The starting design was an 84-residue minibinder that lay with its first and third helices against a largely helical surface of its target, a zinc-ribbon containing domain-containing protein from Gammaproteobacteria.

Target sequence, possibly one domain of the protein: MPVHGTVEAVMDTLEGAKEVAKVIRQSGYLLEKSDLKRVLADLTASVSEAKMELTLLQDVIEEKDAELIRMHEAIVYRGNLKRRGDGYYKTLDGRPFGQPYCSYCWEKDSHLFHLHNKILSRDTRVCPHCKNEYQAVRTPFLDAVNVA

Starting binder sequence: GRKFKKIIEELFELLEFLEELLEYLLSDDPTLDEDEYKDFKKKYKELKKDTDNPFLIFLLEFVWDLFKKYYKDEDSDDDFFKDK

Here is the predicted structure of the unmutated complex.
Amino acid sequence: MPVHGTVEAVMDTLEGAKEVAKVIRQSGYLLEKSDLKRVLADLTASVSEAKMELTLLQDVIEEKDAELIRMHEAIVYRGNLKRRGDGYYKTLDGRPFGQPYCSYCWEKDSHLFHLHNKILSRDTRVCPHCKNEYQAVRTPFLDAVNVA
Amino acid sequence: GRKFKKIIEELFELLEFLEELLEYLLSDDPTLDEDEYKDFKKKYKELKKDTDNPFLIFLLEFVWDLFKKYYKDEDSDDDFFKDK
């Protein structure tokens, strides 16, 4: 079975249309009107099927592109993130700074979610995605530091 | 930017054009005025110029030649194809 949503599937479908067109041209267009309508309907069906396969290919390509972008971002951030305490941080010259990211989401699935203060609490930060809670003293907001 | 995505979009546009022509050819009431024909002819020329694949050029030319002959035969009593 050909795999749907591939260039090969599109071209295979159109190859059938090519063979139909060859027969009509070789006949010198000397077909009965009913025979011509049947052949043109078959050609139309082949073109319509090829369009459907092309749409599926576009969807597959878009899905693959989104996955590649996500993987690229994860690789970039993995090299630029440092764990300090219970949070992950961007680094500046190898030094962590800024708002902490959820360590669970990053370590499990390489997902980046900033930790936020829990409503009406100064001692607790929460991940908006996984809902894990962390002590604020273990996930401090770190200021950018001048080179000492 | 995305060369492969552009190629797919161009192929899709060509297939849509072919489908349009074929639906007209299969129509029982083929009313097409001169301005509409000129629009189709312009799009045909653009697609043919932009298409490098010989197989796709063959299909495009084949369907267009049938469409053109059918349109011109509206000014006469002759069928596009010979009756049995």

The binder's first helix laid I8, L11, F12, L15, L22 and L26 along the target, mainly between target K37 and I61, while binder E19 formed a salt bridge with target K51. The third helix set F55, F58, F62 and L66 chiefly against the target stretch from M11 to Y29. Each round mutated the template, meaning the best design so far. All structures and changes in binding were computed, and none was confirmed by measurement.

The first round changed F to I at position 12, which rested against target K51 and L54, and D to Q at position 65, which grazed target R25. The pair was predicted neither to help nor to hurt binding, and was set aside. Isoleucine kept only target L54, while binder F4 and K5 gained contacts that may have offset the loss.

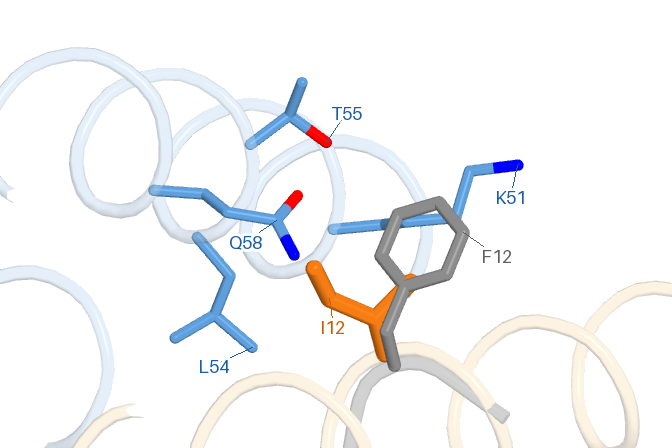
F to I at binder position 12, with the old side chain gray, the new one orange, and target K51, L54, T55 and Q58 blue. Only one of the repeated predictions is pictured each time, with dashes for its possible hydrogen bonds; the text counts only contacts that most of the models share.

The second round changed F to I at position 4, which had no steady partner, and L to F at position 18, which brushed target V47. Modelled binding moved downward. The new ring settled against V47, but binder E19 lost its hydrogen bond to target S48, and binder L26 and D28 let go of target K37. Added bulk may have shifted the first helix, though neither mutation was tested alone.

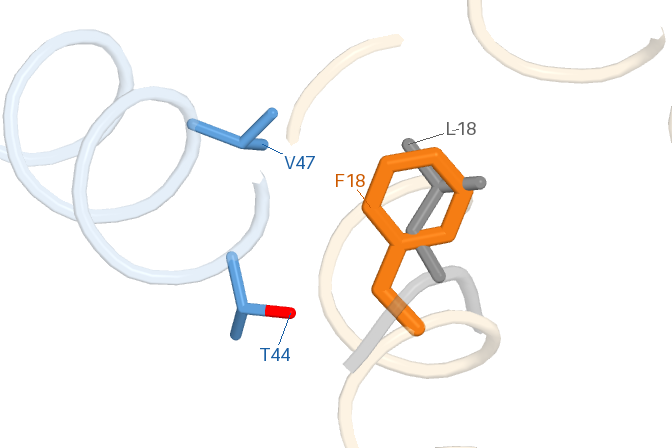
L to F at binder position 18 near target T44 and V47, with the old binder laid onto the new pose.

Next came F to W at position 62, where the ring met target A21, I24, Y29 and L43. The variant was expected to bind as before, and the template stood. Tryptophan reached target L36 and L40 but left A21, and contacts with target K37 and M11 disappeared elsewhere. The larger ring apparently traded one set of contacts for another.

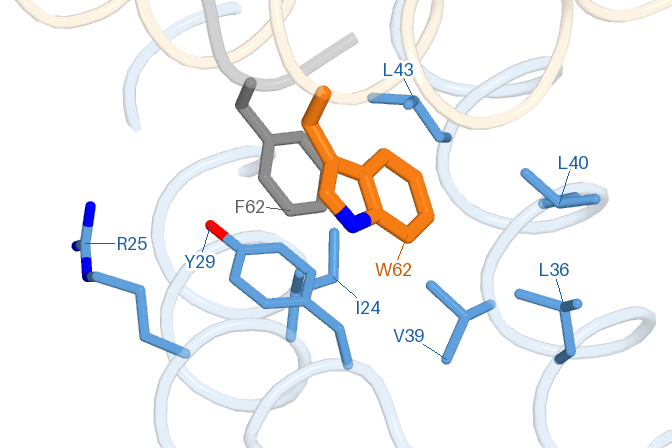
F to W at binder position 62, among target I24, Y29, L36, L40 and L43.

The fourth round changed L to I at position 26, which leaned on target K37 and L40. Prediction showed neither benefit nor harm, so leucine stayed. Isoleucine held only target L40, but a new backbone hydrogen bond between binder S27 and target K37 may have compensated.

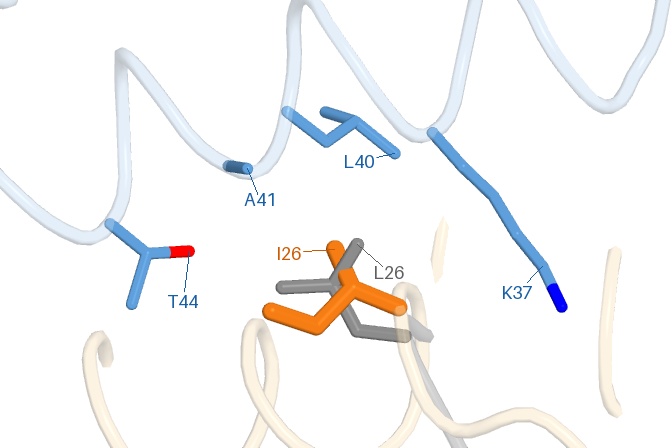
L to I at binder position 26, beside target K37, L40, A41 and T44.

The fifth round changed I to N at position 8, nestled among target L54, L57, Q58 and I61, and F to L at position 58, which covered target K18, A21, K22 and R25. Computed binding fell relative to the template. Asparagine lost target L57 and I61, and leucine only skimmed target K18 and R25. Both mutations probably buried less nonpolar surface, and either could have caused the decline.

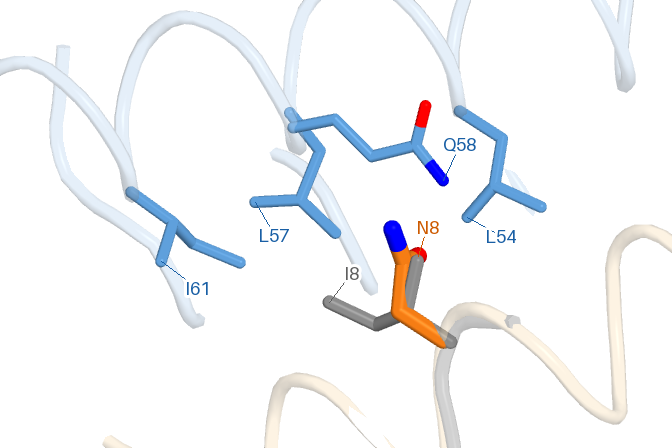
I to N at binder position 8, facing target L54, L57, Q58 and I61.

The sixth round changed L to E at position 25, in light contact with target K37 and L40, and E to Y at position 61, at the fringe of target R25. The variant was predicted to bind more loosely. It could not be placed reliably on the target, so no contacts explained the result, although a charge beside target L40 was one possible cost.

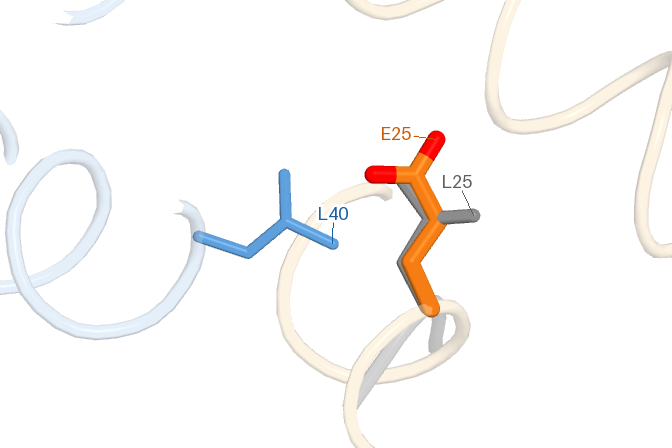
L to E at binder position 25, near target L40.

The seventh round changed F to Y at position 58, the ring spanning target K18, A21, K22 and R25. This made no appreciable difference to predicted binding and was not kept. Tyrosine retained target K18 and R25, suggesting that either aromatic ring could lie along the hydrocarbon stems of these long, charged side chains.

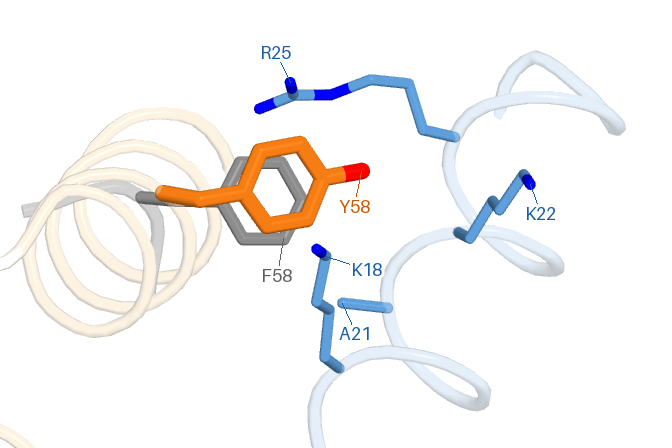
F to Y at binder position 58, against target K18, A21, K22 and R25.

The eighth round changed L to N at position 18 and L to F at position 56, which lightly touched target V47 and L14, respectively. In the model, binding declined. Asparagine had no lasting contact, phenylalanine still only grazed target L14, and binder F55 and F58 lost target M11 and K22. The leucines may have helped hold the binder's helices in position, but their effects could not be separated.

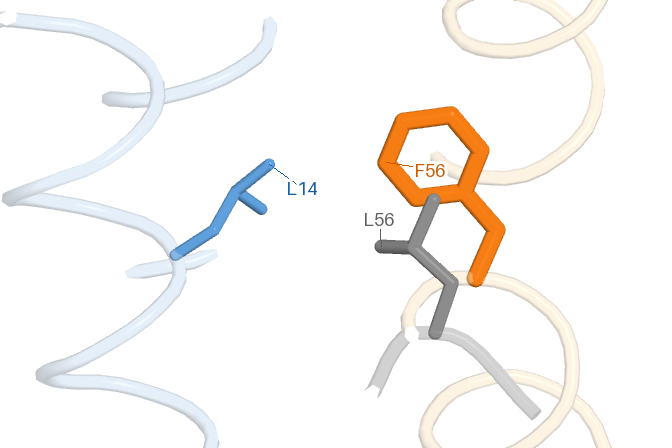
L to F at binder position 56, beside target L14.

The ninth round changed L to F at position 59, which sat just within reach of target L14, A17, K18 and A21. The binder was expected to hold the target more loosely, and no dependable bound arrangement emerged. Alanines let helices approach closely, so the ring may have been too large for the gap.

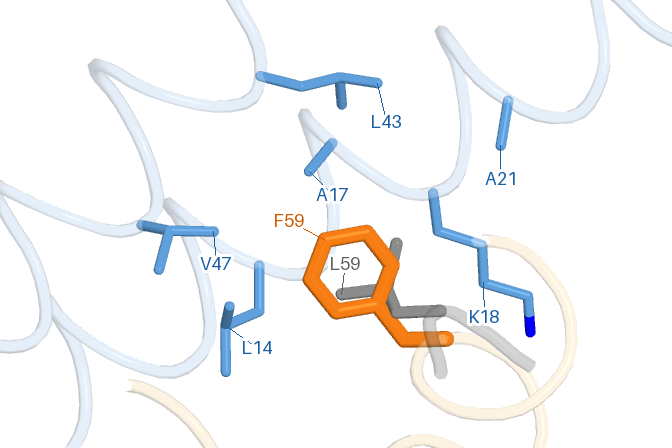
L to F at binder position 59, among target L14, A17, K18, A21, L43 and V47.

The tenth round changed F to T at position 62, replacing the ring that met target A21, I24, Y29 and L43. The mutation helped predicted binding and entered the template. Threonine kept target A21 and I24 and formed a hydrogen bond with target R25, while binder K5 reached target I61. Since tryptophan had brought no gain, a small side chain with a hydroxyl seemed to suit this site better than aromatic bulk.

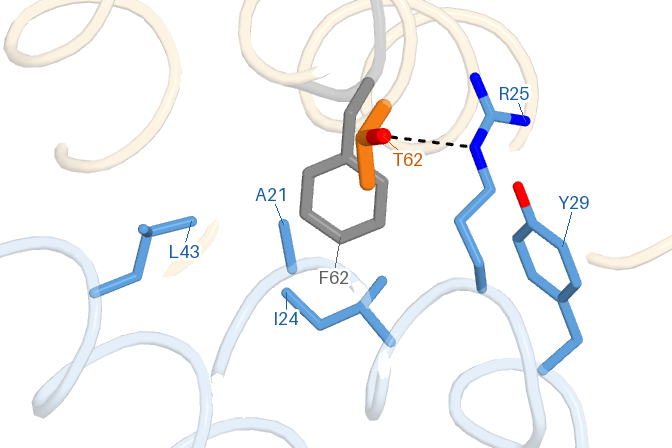
F to T at binder position 62, with target A21, I24, R25, Y29 and L43.

On this template, the eleventh round changed E to K at position 61, which had only glancing contact with target R25. Modelled binding moved neither up nor down, and glutamate stayed. Binder K61 made a backbone hydrogen bond with R25, while one between binder L26 and target K37 was lost, perhaps an even exchange.

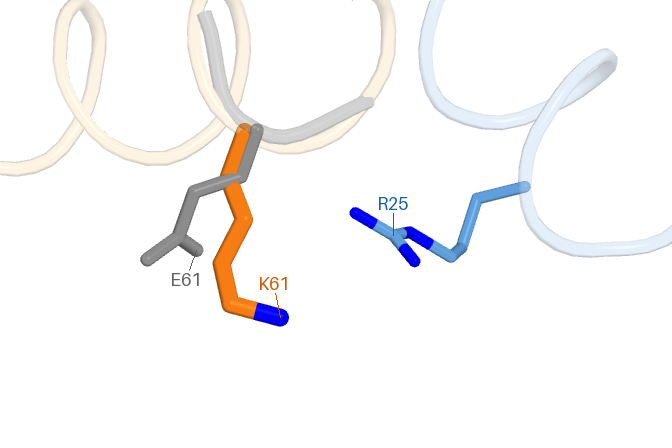
E to K at binder position 61, near target R25.

The twelfth round changed E to K at position 9, which brushed target Q58, and F to I at position 55, which lay against target L14 and K18. The variant was predicted to bind more tightly, and both mutations joined T62 in the template. Lysine found no steady partner, whereas isoleucine met target L14, E15 and K18. Binder L56 and L25 closed onto target L14 and L40, respectively, although some contacts went, including the hydrogen bond to target S48. The more compact isoleucine may have let the helices settle, but the charge reversal could also have contributed.

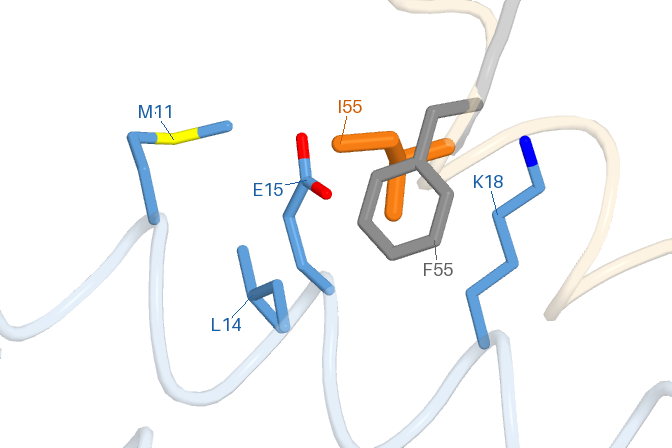
F to I at binder position 55, facing target M11, L14, E15 and K18.

The thirteenth round changed F to M at position 4, which by then rested on target I61. Predicted binding was neither helped nor hurt, and the template was unchanged. Methionine kept the same partner, suggesting that a flexible nonpolar chain could stand in for the ring.

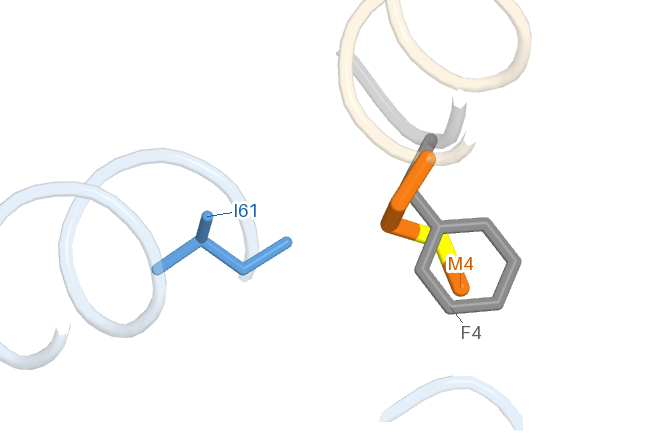
F to M at binder position 4, beside target I61.

The fourteenth round combined F to Y at position 58, still across target K18, A21, K22 and R25, with D to Q at position 65, now against target Y29. Computed binding stayed level, and neither was retained. Tyrosine kept those partners and added a backbone hydrogen bond with target R25, but glutamine left target Y29, and binder L66 and F81 left target L36. Gains and losses appeared to cancel.

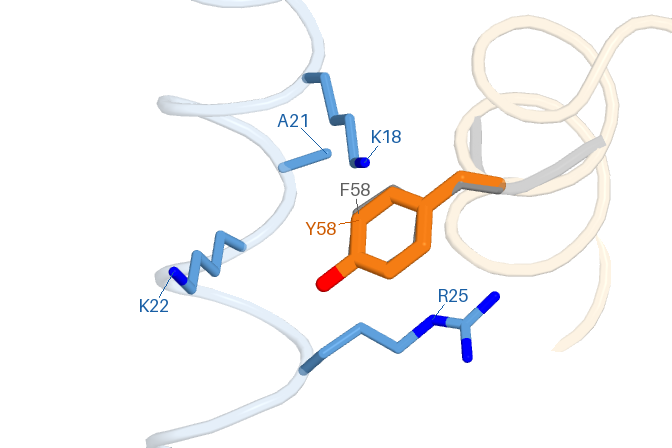
F to Y at binder position 58, with target K18, A21, K22 and R25.

The fifteenth round changed F to I at position 12 on its own, where the ring now touched target L54 and T55. The variant was expected to bind like the template and was not adopted. Isoleucine met target K51 and L54. As in the first round, nonpolar contact with L54 survived, which may have been enough.

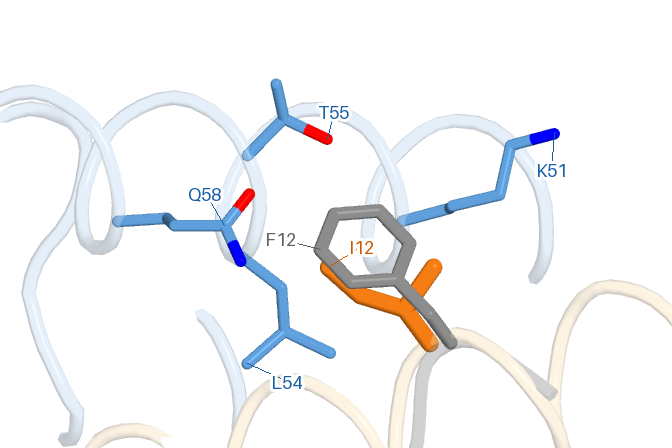
F to I at binder position 12, near target K51, L54, T55 and Q58.

The sixteenth round paired F to Y at position 58, over target K18, A21, K22 and R25, with E to P at position 74, a loop residue without a steady partner. The prediction was again neutral, and the template stood. Tyrosine preserved the ring's contacts and proline made none that lasted, consistent with a conservative swap and a change outside the interface.

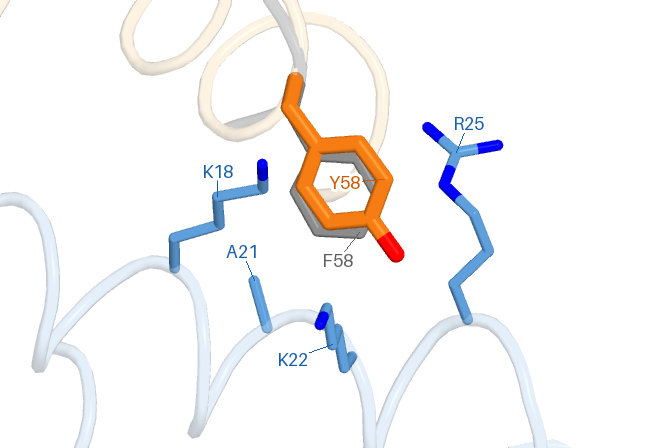
F to Y at binder position 58, alongside target K18, A21, K22 and R25.

The seventeenth round revisited E to K at position 61, still on the margin of target R25. Modelled binding held steady, and the mutation was left out. The backbone hydrogen bond with R25 reappeared and binder D65 formed a salt bridge with that arginine, but binder D65 and L66 lost target Y29, plausibly balancing the gains.

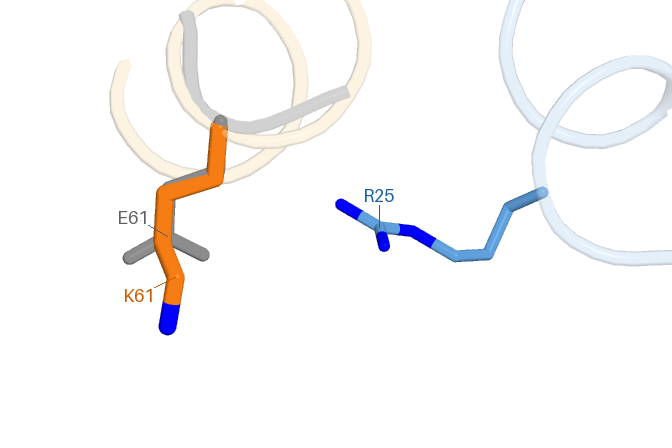
E to K at binder position 61, beside target R25.

The best design was therefore the template from the twelfth round, carrying E to K at position 9, F to I at position 55 and F to T at position 62. It was predicted to bind far better than the starting design, with a confidently modelled interface.

Final binder sequence: GRKFKKIIKELFELLEFLEELLEYLLSDDPTLDEDEYKDFKKKYKELKKDTDNPILIFLLETVWDLFKKYYKDEDSDDDFFKDK

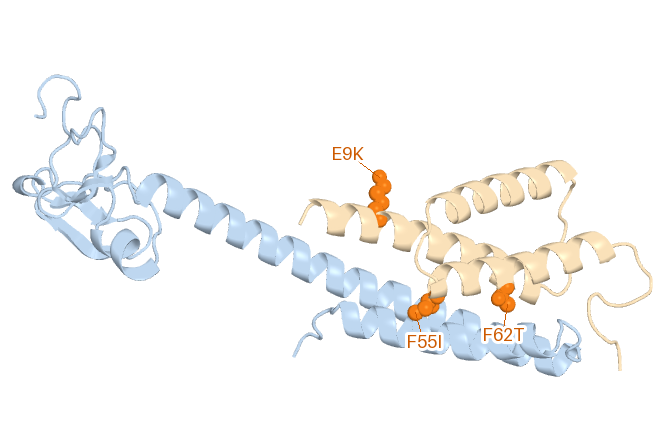
The whole final complex, with the target pale blue, the binder pale orange and the side chains that differ from the start as orange spheres.

Taken together, the predictions favored a nonpolar stripe on the binder's first helix, at positions 8, 11, 12, 15, 18, 22, 25 and 26, covering the target from L40 to L57. Salt bridges flanked it, from binder E16 and E19 to target K51 and from binder K5 to target D65, though these binder residues were never mutated. Positions 4, 12 and 26 each accepted another nonpolar side chain. On the third helix, the predictions favored threonine at 62 beside target I24 and R25, an aromatic ring at 58, and isoleucine at 55, which was tested only alongside lysine at 9. Leucines at 56, 59 and 66 completed that face.

The clearest thing to avoid was phenylalanine at 59, which lowered predicted binding by itself. Paired mutations also cautioned, less directly, against polar side chains at 8, 18 and 25, aromatic bulk at 18, 56 and 61, and loss of the ring at 58.